# Antibody Fv mutations against SufBD protein from Eubacteriales

Target sequence: MEISSYIACLTGKDAKAACALTEQIAAESRDSGHWAPHLADFAALLQHKNSLVRNRGIYILAANAKWAGQEEFGILMDEFLRHITDEKPITARQCIQALPEIAAAQPGLVPRIRKMLEHADLTGYRDSMRPLLLKDIAAVLEQLP

Starting Fv, numbered sequentially along each chain: VH: QVQLQESGPGLVKPSETLSLTCTVSGFSITRSFVHWVRQAPGKGLEWLGVILGTGRTKYNTPFTSRLTISVDTSKNQFSLKLSSVTAADTAVYYCARRSKGAIAHWGQGTLVTVSS VL: EIVLTQSPDFQSVTPKEKVTITCRASQSVRNFLHWYQQKPDQSPKLLIKHASTLESGIPSRFSGSGSGTDFTLTINSLEAEDAATYYCQQNDYAPVTFGQGTKLEIK

Predicted complex (target, then binder):
Amino acid sequence: MEISSYIACLTGKDAKAACALTEQIAAESRDSGHWAPHLADFAALLQHKNSLVRNRGIYILAANAKWAGQEEFGILMDEFLRHITDEKPITARQCIQALPEIAAAQPGLVPRIRKMLEHADLTGYRDSMRPLLLKDIAAVLEQLP
Amino acid sequence: QVQLQESGPGLVKPSETLSLTCTVSGFSITRSFVHWVRQAPGKGLEWLGVILGTGRTKYNTPFTSRLTISVDTSKNQFSLKLSSVTAADTAVYYCARRSKGAIAHWGQGTLVTVSS
Amino acid sequence: EIVLTQSPDFQSVTPKEKVTITCRASQSVRNFLHWYQQKPDQSPKLLIKHASTLESGIPSRFSGSGSGTDFTLTINSLEAEDAATYYCQQNDYAPVTFGQGTKLEIK
């Protein structure tokens, strides 16, 4: 199956199939770099208008951080880190919560991750969500070396 | 079929800007890494930088002040500009595409000579 | 910056012989080490990716081994068409770096 078919499923109307595929790819990525050649395709999901599609990209990229060289992954992280303050607070939380796995796999990115977390502007979120994002950021900063 | 082709002037005067275009086909531009690599006559390969087709770049340290790599997706083109050239910049310039984690598809290269 | 040092710089070889070329990295690049062949007036051609994976369309007489800092390209039963310059290249760290090259000539 071509990578384009997987991307079509991840961006498609069947949310249950897309979620199942996301979980399958992430699970396979635990022990294999099979998906790492396609990280630029998965990173394109981060620009999608639908936040569920962005969530799938975040999850898959984090699961594959250990299989990528720092040269390639550093470039992909320019887009990824913008989602620390994603317009949808659930997506922002998922992005923040994914950062410890990325930091463990990519130690050279820790200074950039720390700086982005420390300077995150949360004023655009509702009062009910802002404390949750602050809690997530604090928890991740404690986990960074 | 993946294809990359470099084009641009073969002769550039010292202190001017070297400007090259890489015309591409057969792959998704916005999802691809394209590298620029050069080779001085009789010398080895020197990495200049990389661009992801969305516009994100990384440059080799000696070139950060002189090098701009860009993309125009409407024209299927990547571009390289190297300012303030000297004779040391005389080389064959390649554009090349990453595939499956390695730089796999190379253009034919274009020789640029920097001379008065 | 990761320095890749190849050995030998030059080798004159007889067809059908086994040839080995080494590449040493100044620090670990894990398996993010690739091998290229370049013939005169031609573009580099990818042979081996990720230390040991043969690129599609490359003859099986080419193989790669190693990890970390020490890598080897092997050509079993050299063919005349294998006369070329060979480069290792790493992309675990930016900047991407190449070895200085190993030129193989046929006796």

All structures here, and all gains, losses and ties in binding, are computational estimates rather than measurements.

## The heavy-chain loops and target Asp41, Gln47 and Pro37

The first mutant changes H:arginine 31 to lysine and H:leucine 52 to isoleucine (H: and L: mark the heavy and light chains; target residues have no prefix). H:Arg31 forms a salt bridge with Asp41, while H:Leu52 grazes Ala40, Ile75 and Leu76. Introduce both and predicted binding declines, so the starting design remains the reference, the best design so far. H:Lys31 keeps the bridge and H:Ile52 rests against Ile75, leaving the decline unexplained.

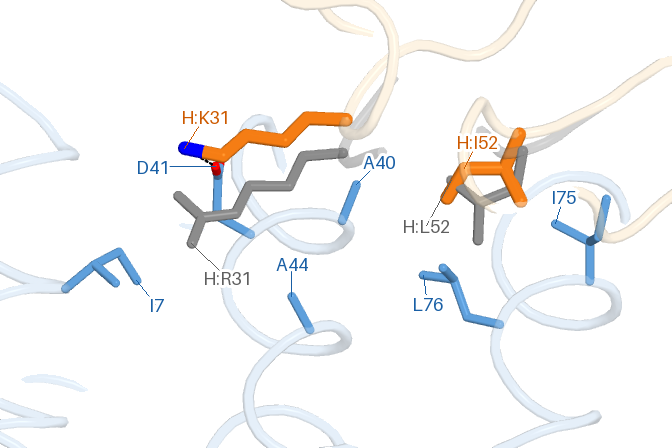
H:arginine 31 to lysine and H:leucine 52 to isoleucine, with old side chains gray, new ones orange and target residues, including Asp41 and Ile75, blue. Here and below, any dashes link polar atoms that lie close in one sampled model; the text goes by what most predictions agree on, which may be fewer bonds.

Next come H:threonine 54 to leucine and L:alanine 94 to histidine. The threonine brushes Gln47, and the alanine sits against Glu71. What happens to computed binding is that it goes down. H:Leu54 makes fuller contact with Gln47, but L:His94 finds no stable partner. Elsewhere, H:Arg31 reaches Ala44 and H:Lys58 comes near Arg112. The lost Glu71 contact or the neighboring positive charges may outweigh the gains.

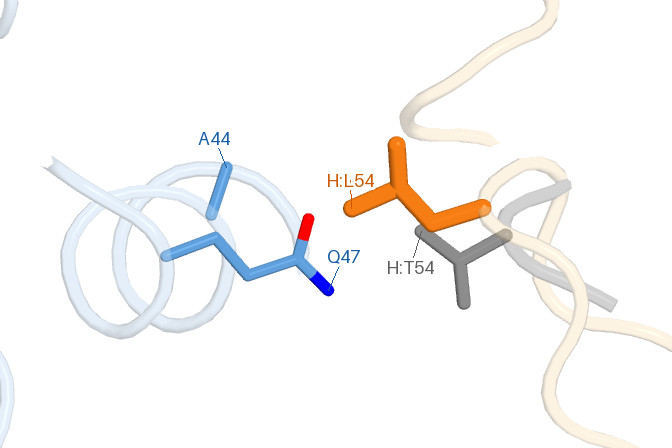
H:threonine 54 to leucine, beside target Ala44 and Gln47.

H:serine 99 to tyrosine alters a CDR-H3 residue with no lasting target contact. With this mutation, the modelled complex seems about as tightly bound, and the reference stands. The tyrosine also fails to engage the target, which probably explains the tie, although H:Lys100 loses its contact with Pro37.

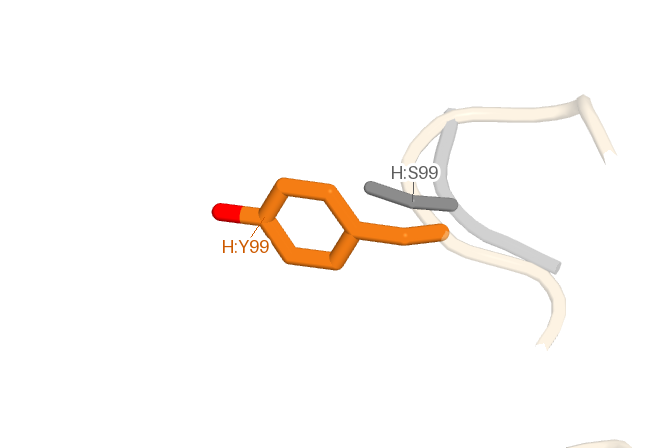
H:serine 99 to tyrosine, with no target residue near enough to draw.

H:lysine 58 to asparagine and H:lysine 100 to aspartate replace residues lying against Ile75 and Pro37, respectively. For this pair, predicted binding stays roughly put, and neither mutation is kept. H:Asn58 still meets Ile75, while H:Asp100 only skims Pro37, again suggesting that the proline contact matters little.

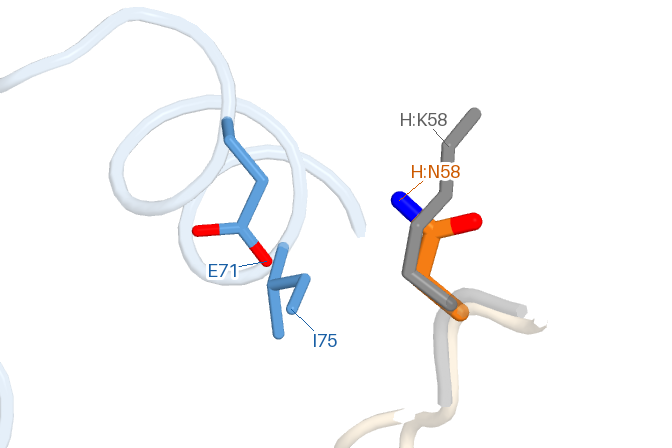
H:lysine 58 to asparagine, beside target Glu71 and Ile75.

## The light chain and the Ala68–Gly69 loop

The next mutant combines L:phenylalanine 32 to isoleucine with L:asparagine 91 to tyrosine. L:Phe32 covers Ala68 and Gly69, and L:Asn91 lightly touches Gly69 and Glu71. Between mutant and reference, the predicted advantage goes to the reference by a wide margin. The mutant cannot be placed reliably on the target. Losing a flat ring against the loop could be responsible, as could crowding by the tyrosine.

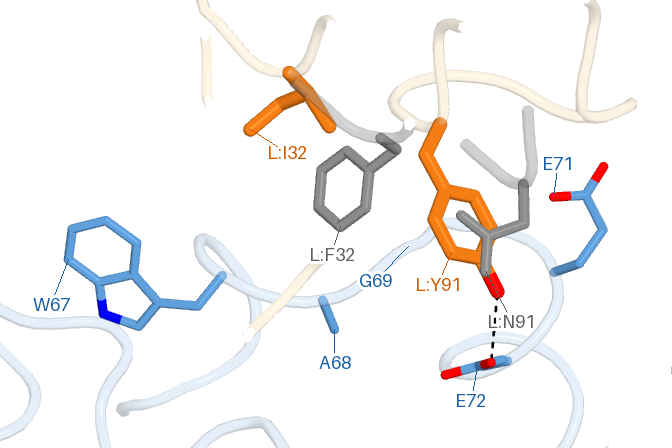
L:phenylalanine 32 to isoleucine and L:asparagine 91 to tyrosine, near target Trp67, Ala68, Gly69, Glu71 and Glu72.

## The helix around Glu71 and Ile75

H:lysine 58 to aspartate is paired with H:lysine 100 to aspartate, again replacing the lysines on Ile75 and Pro37. Introduce these and you get an improvement in predicted binding, making this mutant the reference. H:Asp58 stays against Ile75, and H:Asp100 hardly reaches Pro37. Glu71 loses its contact with L:Ala94 but gains hydrogen bonds from H:His35 and L:Asn91.

Only position 58 separates this mutant from the earlier asparagine version, so aspartate there makes the difference in this background. Its negative charge may suit the nearby Arg112, though no salt bridge appears.

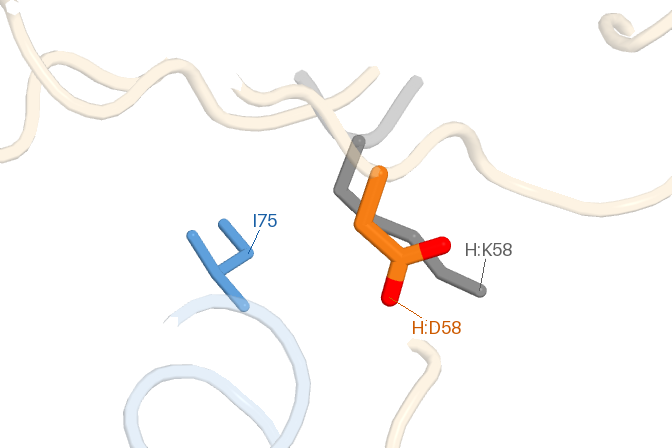
H:lysine 58 to aspartate, beside target Ile75.

H:arginine 56 to threonine replaces a side chain that lies along Ile75 and Asp78, forms a salt bridge with Glu79 and sits near the like-charged Arg82. What happens to predicted binding is that it drops, so the arginine stays. H:Thr56 still touches Ile75 and Asp78, but the bridge is gone, as are the hydrogen bonds from H:His35 and L:Asn91 to Glu71. These losses apparently outweigh the renewed contacts of H:Asp100 with Pro37 and L:Ala94 with Glu71.

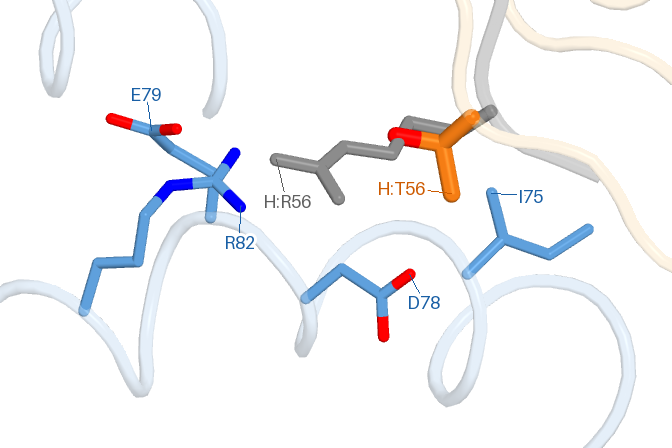
H:arginine 56 to threonine, among target Ile75, Asp78, Glu79 and Arg82.

H:phenylalanine 33 to leucine comes together with H:arginine 98 to asparagine. The ring rests on Glu72, Ile75 and Leu76, and the arginine forms salt bridges with Glu71 and Glu72. With both mutations, the modelled complex seems far more loosely bound, and the reference is unchanged. No dependable binding arrangement emerges, and this mutant alone cannot apportion the blame.

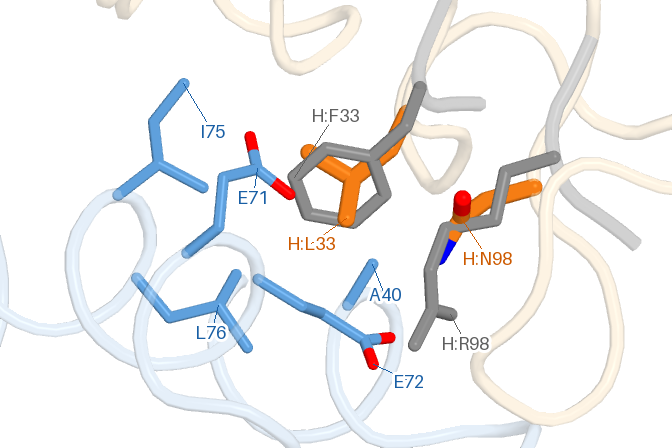
H:phenylalanine 33 to leucine and H:arginine 98 to asparagine, near target Glu71, Glu72, Ile75 and Leu76.

H:phenylalanine 33 to leucine is then made alone, taking the same ring off Glu72, Ile75 and Leu76. Here predicted binding goes down, and phenylalanine is retained. H:Leu33 reaches Glu72 and Ile75 but misses Leu76, suggesting that the smaller side chain underfills this largely hydrophobic patch. The loss is milder than in the double mutant.

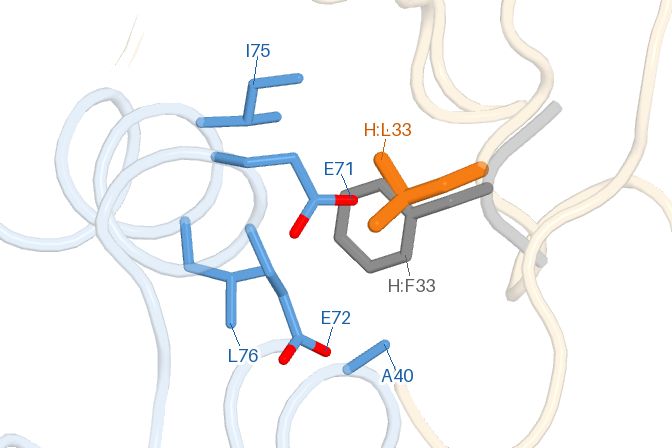
H:phenylalanine 33 to leucine, near target Ala40, Glu72, Ile75 and Leu76.

## CDR-L3 and target Gln70

H:arginine 31 to lysine returns, now with L:alanine 94 to valine. H:Arg31 pairs with Asp41, while L:Ala94 now touches Gln70 and hydrogen-bonds to it through the backbone. Against the reference, the computed advantage goes to the mutant, and both mutations are carried forward. H:Lys31 preserves the salt bridge, and L:Val94 keeps the Gln70 interactions while also reaching Glu71. That added contact is a plausible cause, but neither mutation is tested alone.

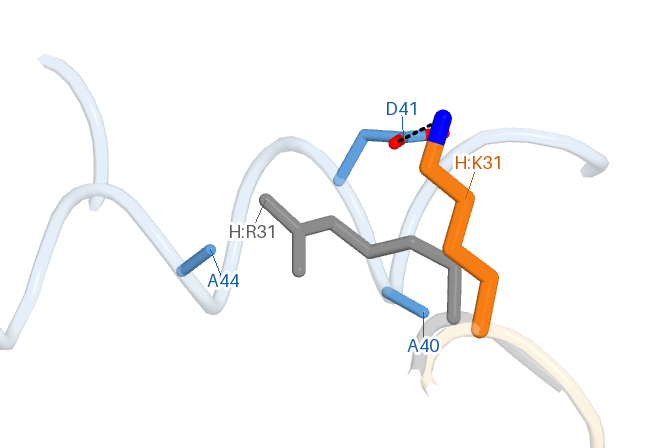
H:arginine 31 to lysine, beside target Ala40, Asp41 and Ala44.

H:aspartate 58 to asparagine and L:tyrosine 93 to isoleucine change residues that contact Ile75 and Gly108, respectively. Introduce them and the result is a large decline in predicted binding, so both are dropped. H:Asn58 remains on Ile75, whereas L:Ile93 leaves Gly108 and merely brushes Gln70. Losing the ring's reach and the negative charge at H:58 may both contribute.

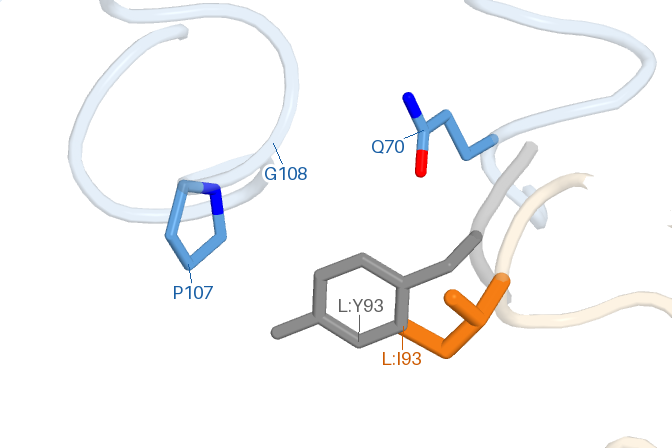
L:tyrosine 93 to isoleucine, near target Gln70, Pro107 and Gly108.

## Glu71, Glu72 and their surroundings

H:arginine 98 to asparagine is now made alone, removing the salt bridges to Glu71 and Glu72. What happens to predicted binding is that it goes up, and the mutant becomes the reference. H:Asn98 hydrogen-bonds to both glutamates. Meanwhile, H:Val50 eases off Ile75, and the hydrogen bonds from L:Arg30 to the Ala68 backbone and between the L:Asn91 and Glu71 backbones disappear.

A compact amide may satisfy the glutamates without the cost of burying a bulky charge. The earlier loss alongside H:Leu33 suggests that the benefit depends on the surrounding residues.

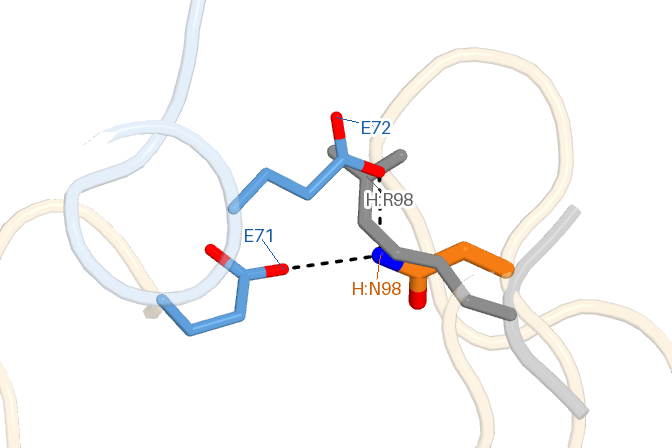
H:arginine 98 to asparagine, beside target Glu71 and Glu72.

H:phenylalanine 33 to alanine leaves a methyl group in place of the side chain on Glu72, Ile75 and Leu76. With this mutation, the computed complex seems much more loosely bound, and the reference holds. The Fv has no trustworthy placement. Taken with the leucine result, this suggests that the penalty grows as the side chain shrinks.

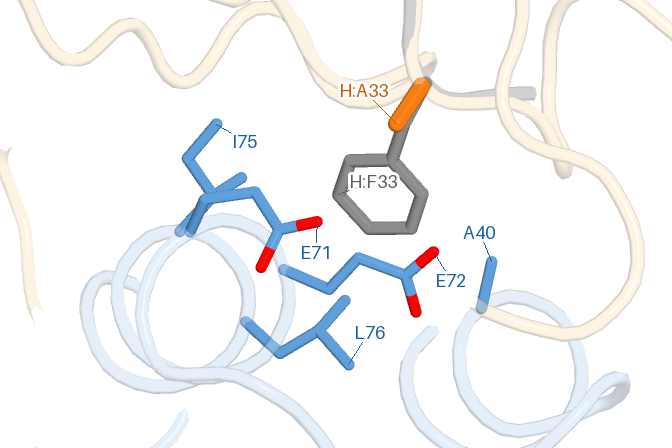
H:phenylalanine 33 to alanine, overlaid on the reference pose near target Glu72, Ile75 and Leu76.

H:glycine 101 to proline accompanies L:arginine 30 to leucine. The glycine grazes Glu71 and Glu72, and the arginine hydrogen-bonds to the Lys66 backbone. For this pair, predicted binding falls sharply, and neither is kept. The modelled complex is too uncertain to show new contacts. Proline may distort CDR-H3, and leucine's side chain cannot donate a hydrogen bond, but their effects cannot be separated.

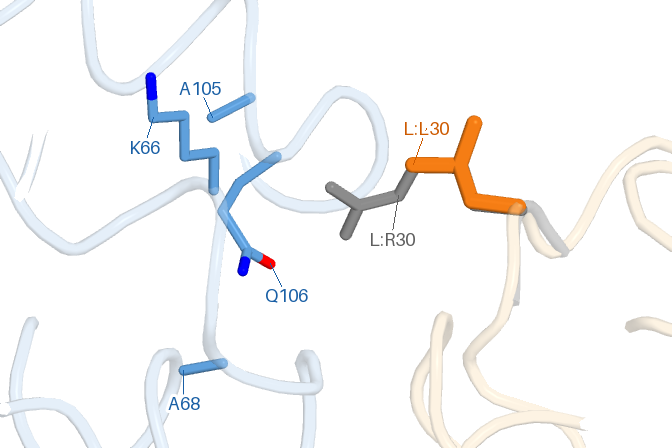
L:arginine 30 to leucine, overlaid on the reference pose near target Lys66, Ala68, Ala105 and Gln106.

## CDR-H2 and the Gly74–Ile75 surface

H:aspartate 58 to phenylalanine is combined with L:tyrosine 93 to phenylalanine. The aspartate now only skims Ile75, while the tyrosine lies on Pro107 and Gly108. In predicted binding, the reference keeps the advantage over this mutant. H:Phe58 spreads across Glu71, Gly74 and Ile75, and L:Phe93 retains only Pro107. The added surface apparently fails to make up for the lost charge, the lost hydroxyl or both.

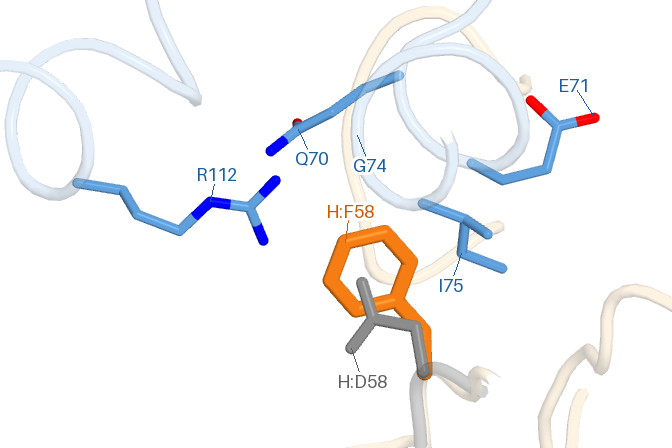
H:aspartate 58 to phenylalanine, near target Glu71, Gly74, Ile75 and Arg112.

H:valine 50 to tryptophan enlarges a residue in faint contact with Glu71 and Ile75. Introduce it and you get a steep decline in predicted binding, so valine stays. No credible bound arrangement is found, possibly because the indole has too little room against the helix.

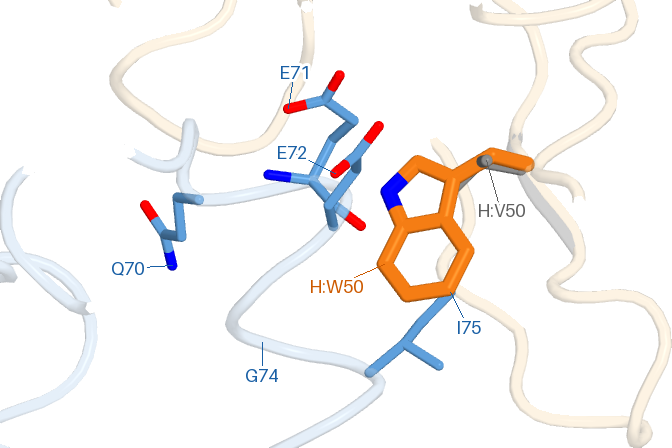
H:valine 50 to tryptophan, overlaid on the reference pose near target Glu71, Gly74 and Ile75.

## The whole interface

The best design carries H:Lys31, H:Asp58, H:Asn98, H:Asp100 and L:Val94. It is predicted to bind far better than the starting Fv, and its interface is modelled with confidence.

Final Fv: VH: QVQLQESGPGLVKPSETLSLTCTVSGFSITKSFVHWVRQAPGKGLEWLGVILGTGRTDYNTPFTSRLTISVDTSKNQFSLKLSSVTAADTAVYYCARNSDGAIAHWGQGTLVTVSS VL: EIVLTQSPDFQSVTPKEKVTITCRASQSVRNFLHWYQQKPDQSPKLLIKHASTLESGIPSRFSGSGSGTDFTLTINSLEAEDAATYYCQQNDYVPVTFGQGTKLEIK

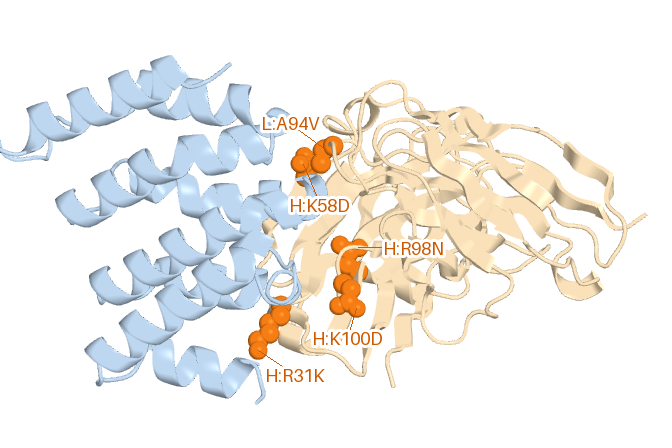
The final complex, with the target pale blue, the binder pale orange and side chains that differ from the start as orange spheres.

The predictions favor a binder centered on the helix bearing Glu71, Glu72 and Ile75. Its hydrophobic patch prefers phenylalanine at H:33 over smaller residues, while the glutamates suit compact polar partners in H:Asn98 and L:Asn91, with H:His35 alongside. A long positive side chain is favored at H:56, near Asp78 and Glu79, and aspartate at H:58. Either lysine or arginine at H:31 pairs with Asp41.

On the light chain, the favored design keeps aromatic rings against the target's loops, with L:Phe32 on Ala68 and Gly69 and L:Tyr93 on the nearby Pro107 and Gly108. It also has a small hydrophobic residue at L:94 and a hydrogen-bond donor at L:30. These preferences are less certain because they all come from paired mutations.

The predictions argue against shrinking H:33, shortening H:56 or placing a bulky ring at H:50, and more tentatively against tyrosine at L:91 or proline at H:101. Extra contact alone, as at H:54 and H:58, is no assurance of better predicted binding.